# Point mutations in a minibinder against YoeB

The target was the putative mRNA interferase YoeB from Gammaproteobacteria.

Target sequence: MRSISFINDSWHDYVTLEATDKKRHKKLNGIIKEMLRSDEPSQGTGQPEALKHEYSGCYSRHLSKKERLIYRFDDECIYIVSISGHYGDH

Starting minibinder: MEDYEIIRVEISPDPKYSKKDFTKDIPLEKDSELKKLVKKAKKFIENFTGENPERAEVYYREEKDKFEILIIFEDADGFFPSTFRFFFRKKKQ

Folding the sequences together gives this model.
Amino acid sequence: MRSISFINDSWHDYVTLEATDKKRHKKLNGIIKEMLRSDEPSQGTGQPEALKHEYSGCYSRHLSKKERLIYRFDDECIYIVSISGHYGDH
Amino acid sequence: MEDYEIIRVEISPDPKYSKKDFTKDIPLEKDSELKKLVKKAKKFIENFTGENPERAEVYYREEKDKFEILIIFEDADGFFPSTFRFFFRKKKQ
């Protein structure tokens, strides 16, 4: 099983989400637990999507219609990159 | 008053890390900010696992201007990671 590591400002994002949207925070915890037990972090809850351009190598999962979990992984670790209120281009 | 900032948090499914250079039994009475961080870390674990980490082993390590808090917790069902690492740095302000 892989480890989970909160990098960049994602821990701040995580704490902010807990304070502002407890329901989405619980969903995020469920996704993180799912990822810890999974052999394939590119698949699972929240419609994972491979990202392009400046986020090439990362994946996105939905927490809600507005909120995204952005992450990447290698053989040993899943890196939580960002937990955002909105994401992507217009 | 001296503040700390979290620079990294890790959750590991197994106890990968040696406890060799860590201090168990943290006497945090003189550092109210570090005591607050340990309390916050335990609150996260409770929210994340659904279990009170009262029986969790708590270790810390200080290197220069950085702290690492290592919490070892095994849930009753064995579905959760056993190791939670919180990395802190003293603010220079």
């Amino acid at each position: 099983m892989r480890s989970i590591s909160f990098i960049n400002d994602s821990w701040h994002d995580y704490v902010t989400l807990e304070a502002t949207d407890k329901k989405r925070h619980k969903k995020l915890n469920g996704i993180i637990k799912e990822m810890l037990r999974s052999d394939e972090p590119s698949q699972g809850t929240g419609q994972p999507e491979a990202l392009k351009h400046e986020y090439s190598g990362c994946y996105s999962r939905h927490l809600s219609k507005k909120e995204r979990l952005i992450y990447r992984f290698d053989d040993e670790c899943i890196y939580i990159v960002s937990i955002s209120g909105h994401y992507g281009d217009h | 008053m001296e503040d700390y900032e979290i620079i990294r948090v890790e959750i590991s499914p197994d106890p990968k890390y040696s406890k060799k250079d860590f201090t168990k039994d943290i006497p945090l009475e003189k550092d109210s900010e570090l005591k607050k961080l340990v309390k916050k870390a335990k609150k996260f674990i409770e929210n994340f696992t659904g279990e009170n980490p009262e029986r969790a082993e708590v270790y810390y390590r200080e290197e220069k201007d950085k702290f690492e808090i290592l919490i070892i917790f095994e849930d009753a069902d064995g579905f959760f990671p056993s190791t939670f690492r919180f990395f802190f740095r003293k603010k220079k302000q």

Every structure described here, and every gain, loss or lack of change in binding, was estimated by computation rather than measured.

## Pro81→Arg

Replacing Pro81, in a binder loop, with arginine was predicted to be tolerated. The proline had rested against target Leu36, whereas the arginine found no lasting partner on the target. This suggested that the small nonpolar contact contributed little. With nothing gained, the starting design remained the parent, the design on which further mutations were made.

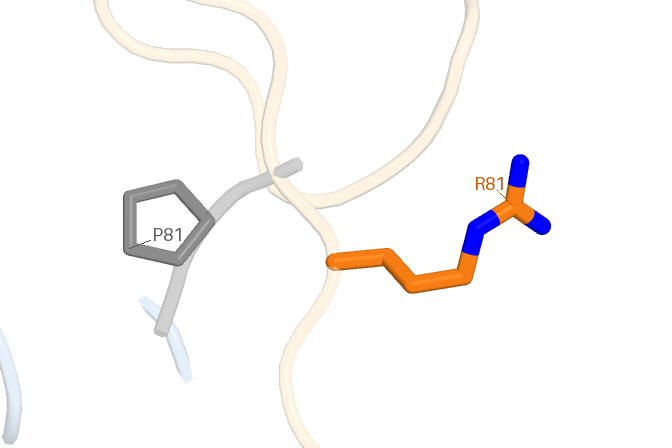
Pro81→Arg is shown with the old binder superimposed on the new pose, the old side chain gray and the new one orange; target residues, blue in other close-ups, are too distant to appear. These views use one predicted model apiece and draw its polar contacts as dashes; the description keeps to bonds found in a majority of the models.

## Ile11→Arg

Computed binding went down sharply when Ile11, in the binder's first strand, became arginine. In the parent, this residue paired with target Ile4 through main-chain hydrogen bonding, but the variant could not be placed reliably on the target. Arginine has the same backbone groups, so the likely cause was its charged side chain in nonpolar surroundings.

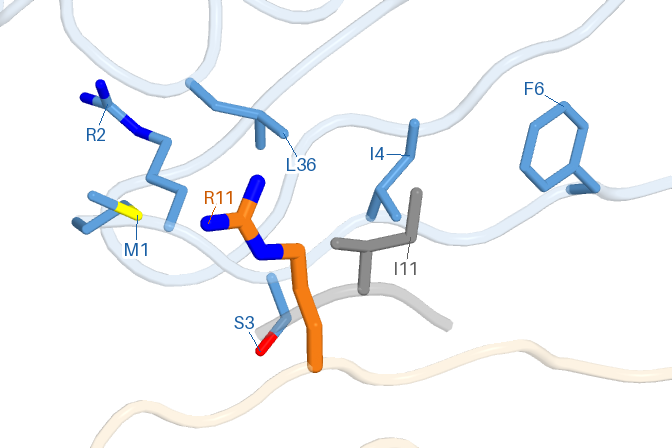
Ile11→Arg is shown with target Met1, Arg2, Ser3, Ile4, Phe6 and Leu36.

## Ile11→Lys

Lysine in place of binder Ile11 was predicted to be severely damaging. The parent's backbone pairing with target Ile4 gave way to an uncertain binding arrangement. Like arginine, lysine ends in a positive charge that is costly to remove from water, and its hydrocarbon stem apparently could not compensate.

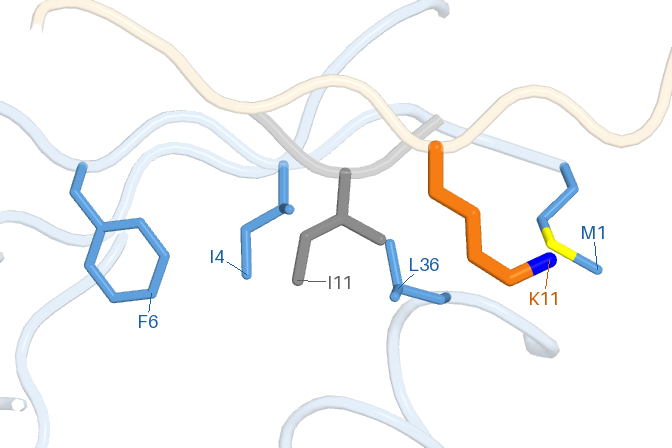
Ile11→Lys appears beside target Met1, Ile4, Phe6 and Leu36.

## Val9→Tyr

The mutation Val9→Tyr, in the binder's first strand, was expected to hurt binding. Tyrosine preserved valine's main-chain hydrogen bonding to target Phe6 and its packing against target Phe6 and Trp11. Elsewhere, binder Glu10 reached target Ser3 and binder Phe44 reached target Phe6, while binder Pro13 lost target Arg2. These shifts did not clearly explain the decline, although the much larger side chain may have strained the fit.

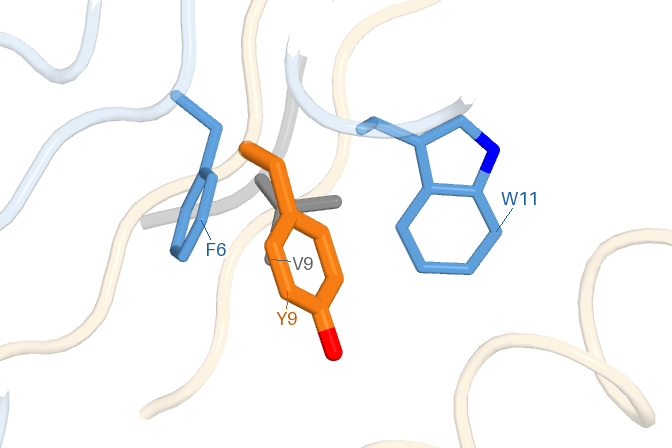
Val9→Tyr is drawn with target Phe6 and Trp11.

## Ile11→Phe

Computed binding was essentially unchanged with phenylalanine at binder position 11. The backbone still paired with target Ile4, and the ring added packing against target Ile4, Phe6 and Trp11. The site thus seemed to have room for a large residue, which pointed to polarity rather than bulk as the problem with arginine and lysine. The extra contacts brought no advantage, and the parent kept isoleucine.

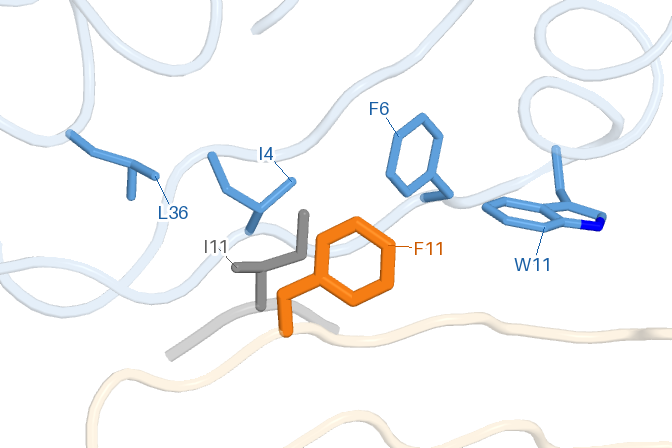
Ile11→Phe is shown among target Ile4, Phe6, Trp11 and Leu36.

## Ile11→Ser

Changing binder Ile11 to serine was expected to hurt binding greatly. No dependable model of the complex emerged, leaving the original pairing with target Ile4 in doubt. Because serine is small, polar and uncharged, the result suggested that losing the hydrophobic side chain was harmful even when no charge was introduced.

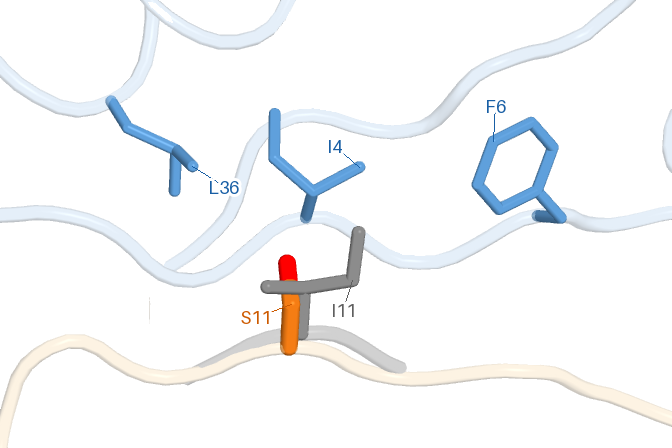
The Ile11→Ser variant is superimposed on the parent's pose, with target Ile4, Phe6 and Leu36.

## Asn47→Gly

Glycine was predicted to be tolerated in place of Asn47, in the binder's first helix. The asparagine's hydrogen bond to target Glu18 disappeared, and glycine only grazed target Asn29. Binder Glu10 also lost contact with target Ser5. The hydrogen bond was probably worth little, as often happens when water can satisfy the same polar groups. The mutation was not retained.

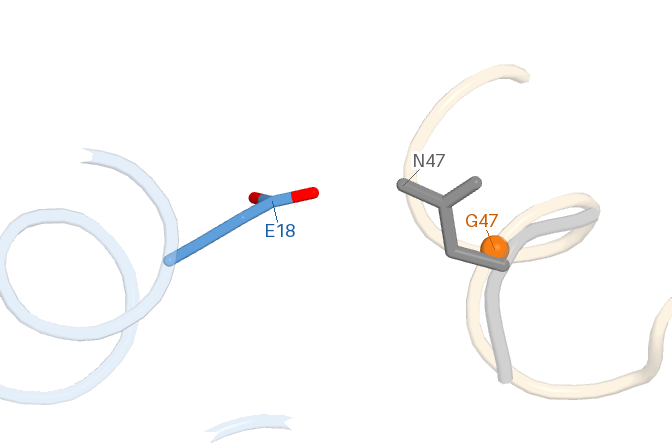
Asn47→Gly appears with target Glu18.

## Val9→Ile

Exchanging binder Val9 for isoleucine left computed binding about level. Both residues paired with the backbone of target Phe6 and lay against target Phe6 and Trp11. Binder Phe44 gained contact with target Phe6, binder Glu10 lost target Ser5, and binder Asn47 traded its hydrogen bond to target Glu18 for a backbone-mediated one with target Asn29. Position 9 apparently accepted a slightly larger branched side chain more readily than tyrosine, but valine stayed.

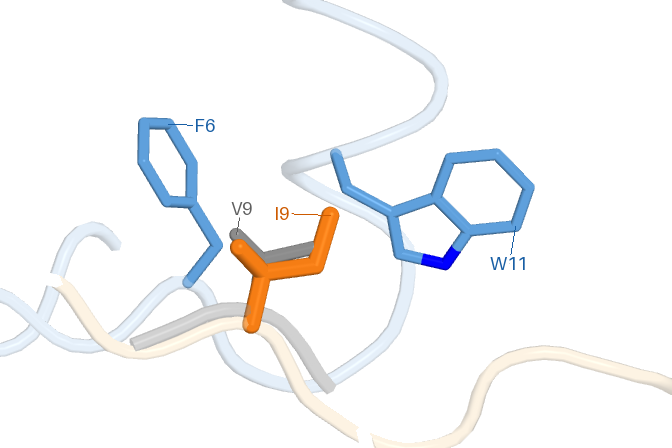
Val9→Ile is shown next to target Phe6 and Trp11.

## Phe48→His

The mutation Phe48→His, in the binder's first helix, was predicted to be tolerated. Phenylalanine had lain across Asn29, Ile32, Lys33 and Leu36 of a target helix, with a backbone hydrogen bond to Lys33. Histidine kept only the packing against target Asn29 and Ile32 but hydrogen-bonded to Asn29, while binder Ile11 gained contact with target Phe6. A flat ring with a new polar interaction may have offset the lost contacts. The parent was unchanged.

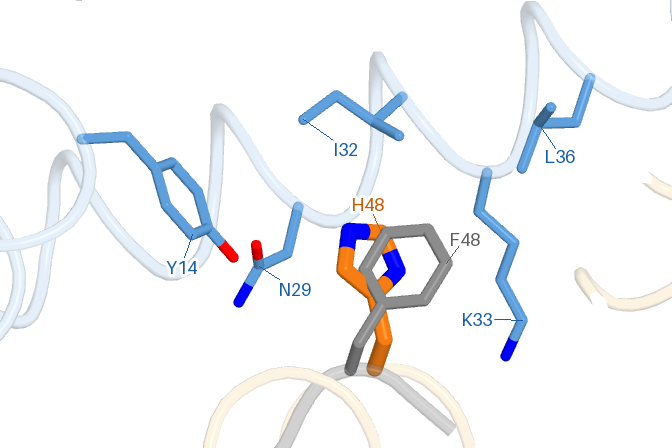
Phe48→His is drawn with target Tyr14, Asn29, Ile32, Lys33 and Leu36.

## Glu10→Val

Computed binding went up when Glu10, in the binder's first strand, became valine. Old and new residues both packed against target Ser5, so the contacts alone did not explain the gain. One possibility is that valine, whose β-branched side chain favors an extended backbone, steadied the strand between binder Val9 and Ile11, the residues that paired with the target. This variant became the parent.

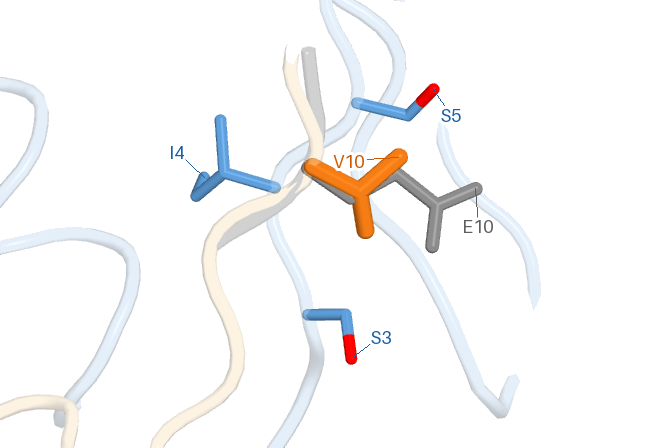
Glu10→Val is shown alongside target Ser3, Ile4 and Ser5.

## Phe48→Gln

In the new parent, glutamine at binder position 48 was predicted to be highly damaging. It hydrogen-bonded to the backbone of target Asn29 and touched Lys33, but gave up phenylalanine's packing against target Ile32 and Leu36. Binder Ile6 and Phe44 both lost target Trp11. Meanwhile, binder Phe44 reached target Ile32, and binder Lys40 gained contact with target Val15 and a salt bridge to target Glu18. Since histidine was also polar, the missing ring seemed the likelier cause, and the variant was discarded.

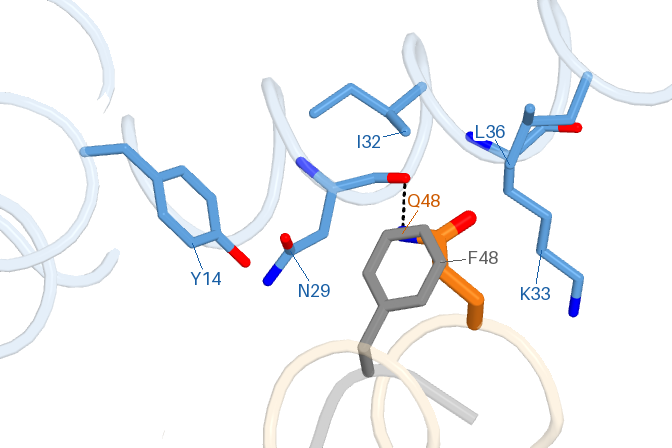
Phe48→Gln appears with target Tyr14, Asn29, Ile32, Lys33 and Leu36.

## Ile11→Gln

With glutamine replacing binder Ile11, computed binding went down steeply. In this parent, isoleucine both paired with target Ile4 and packed against target Leu36, whereas the variant had no trustworthy placement. Glutamine is much closer to isoleucine in size than serine is, so filling the space was apparently not enough without hydrophobic character.

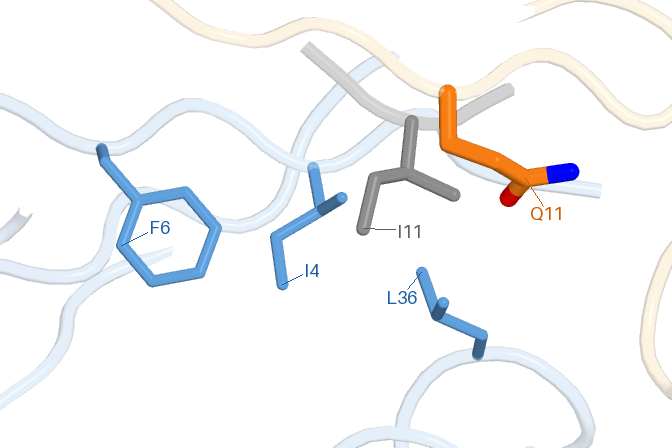
Ile11→Gln is shown with target Ile4, Phe6 and Leu36.

## Ala41→Gln

Substituting glutamine for Ala41, in the binder's first helix, was predicted to be advantageous. Alanine had made no persistent contact with the target, and the longer glutamine just brushed target Trp11. It may have helped cover the edge of that aromatic side chain, though so light a contact did not establish the cause. The mutation was carried forward together with Val10.

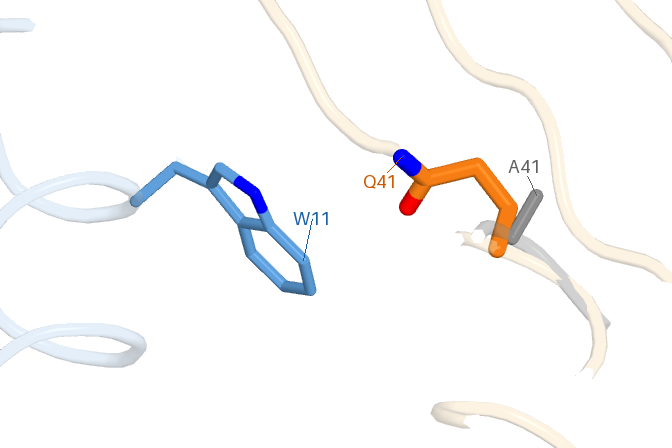
Ala41→Gln is drawn near target Trp11.

## Phe48→Val

Valine in place of binder Phe48 was expected to hurt binding. It reached only target Ile32, losing the packing against target Asn29, Lys33 and Leu36 and the backbone hydrogen bond to Lys33. Binder Arg8 also lost its hydrogen bond to target Ser5, and binder Phe80 parted from target Leu36. Hydrophobicity alone seemed insufficient here, probably because a short, branched side chain could not span the surface covered by a ring. Phenylalanine was kept.

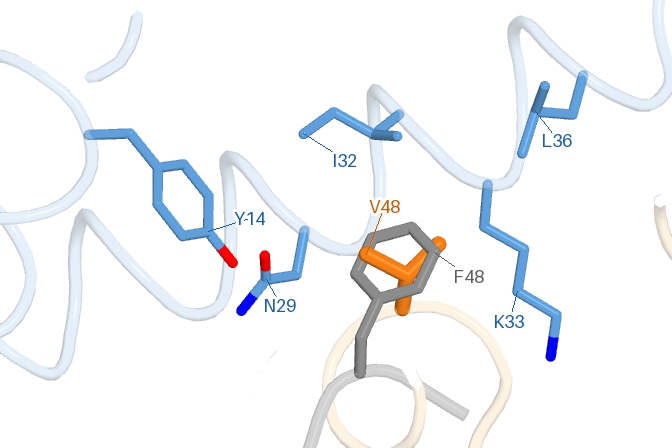
Phe48→Val is shown with target Tyr14, Asn29, Ile32, Lys33 and Leu36.

## Ile11→His

Histidine at binder position 11 was predicted to be strongly damaging. Backbone pairing with target Ile4 survived, but isoleucine's contact with target Leu36 did not. Binder Phe48 no longer packed against target Lys33 and Leu36, and binder Pro13 lost target Arg2. A new hydrogen bond from binder Gln41 to target Trp11, and contacts from binder Phe44 to target Val15 and Glu18, did not compensate. Given that phenylalanine had been accepted, the ring's polarity was the probable fault.

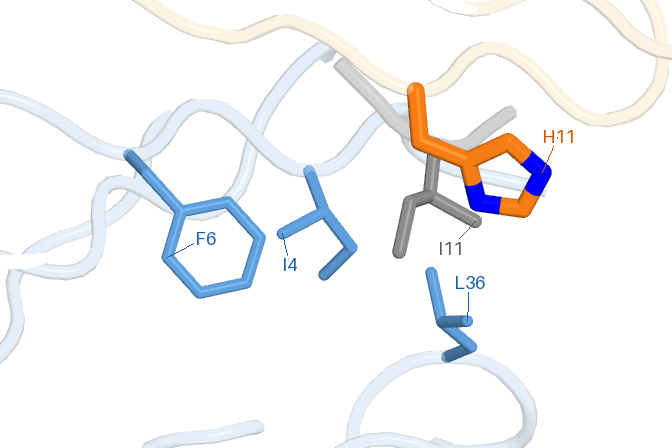
Ile11→His appears beside target Ile4, Phe6 and Leu36.

## Ala56→Pro

Computed binding went down when Ala56, in a binder loop, became proline. Neither residue made sustained contact with the target, so the effect was presumably indirect. Binder Phe86 gained contact with target Trp11, while binder Phe80 lost target Met1. Proline restricts backbone rotation and lacks an amide hydrogen, and may therefore have disturbed the fold supporting the interface. The mutation was dropped.

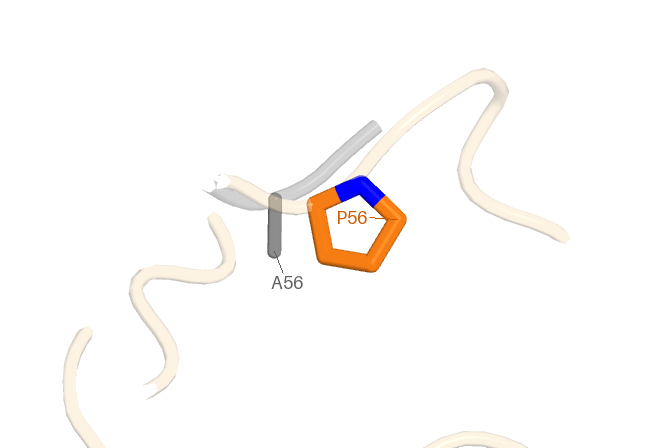
Ala56→Pro is shown with no target residue near enough to be drawn.

## Glu10→Val + Ala41→Gln

The best design overall carried Glu10→Val + Ala41→Gln. Its computed binding was far better than that of the starting design, and its interface was modelled with confidence.

Final sequence: MEDYEIIRVVISPDPKYSKKDFTKDIPLEKDSELKKLVKKQKKFIENFTGENPERAEVYYREEKDKFEILIIFEDADGFFPSTFRFFFRKKKQ

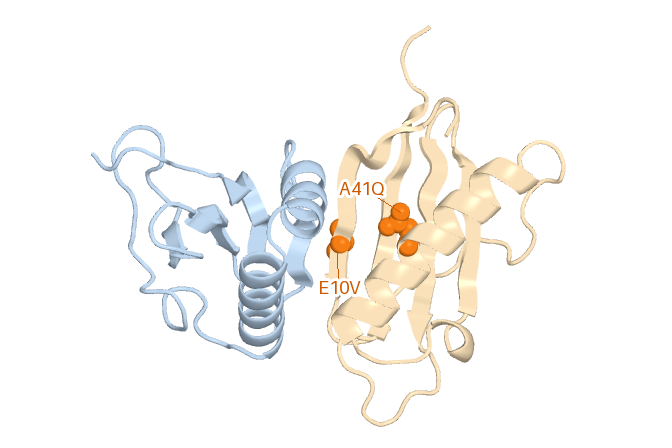
The whole final complex is shown with the target pale blue, the binder pale orange and the side chains from Glu10→Val + Ala41→Gln as orange spheres.

Against this target, the predictions favored a binder strand paired with the strand near YoeB's amino terminus, flanked by nonpolar packing. Binder Val9 and Ile11 supplied the backbone hydrogen bonds to target Phe6 and Ile4, while binder Arg8 and Ser12 hydrogen-bonded to target Ser5 and Ser3, respectively. Target Trp11 was covered by binder Ile6, Val9 and Phe44, and target Leu36 by binder Ile11, Phe48, Phe80 and Pro81.

The clearest predicted requirement was a hydrophobic side chain at binder position 11, either isoleucine or phenylalanine. Position 9 favored a compact aliphatic residue, valine or isoleucine, and position 48 a flat ring, phenylalanine or histidine, against the target helix. The gains came from valine at position 10 and glutamine at position 41, neither of which made extensive new contacts, whereas Asn47 and Pro81 each accepted a very different replacement.

The predictions argued against charged or polar residues at binder position 11, tyrosine at 9, glutamine or valine at 48, and proline at 56. They favored preserving the packing around target Trp11 and Leu36 over trading it for new hydrogen bonds or salt bridges.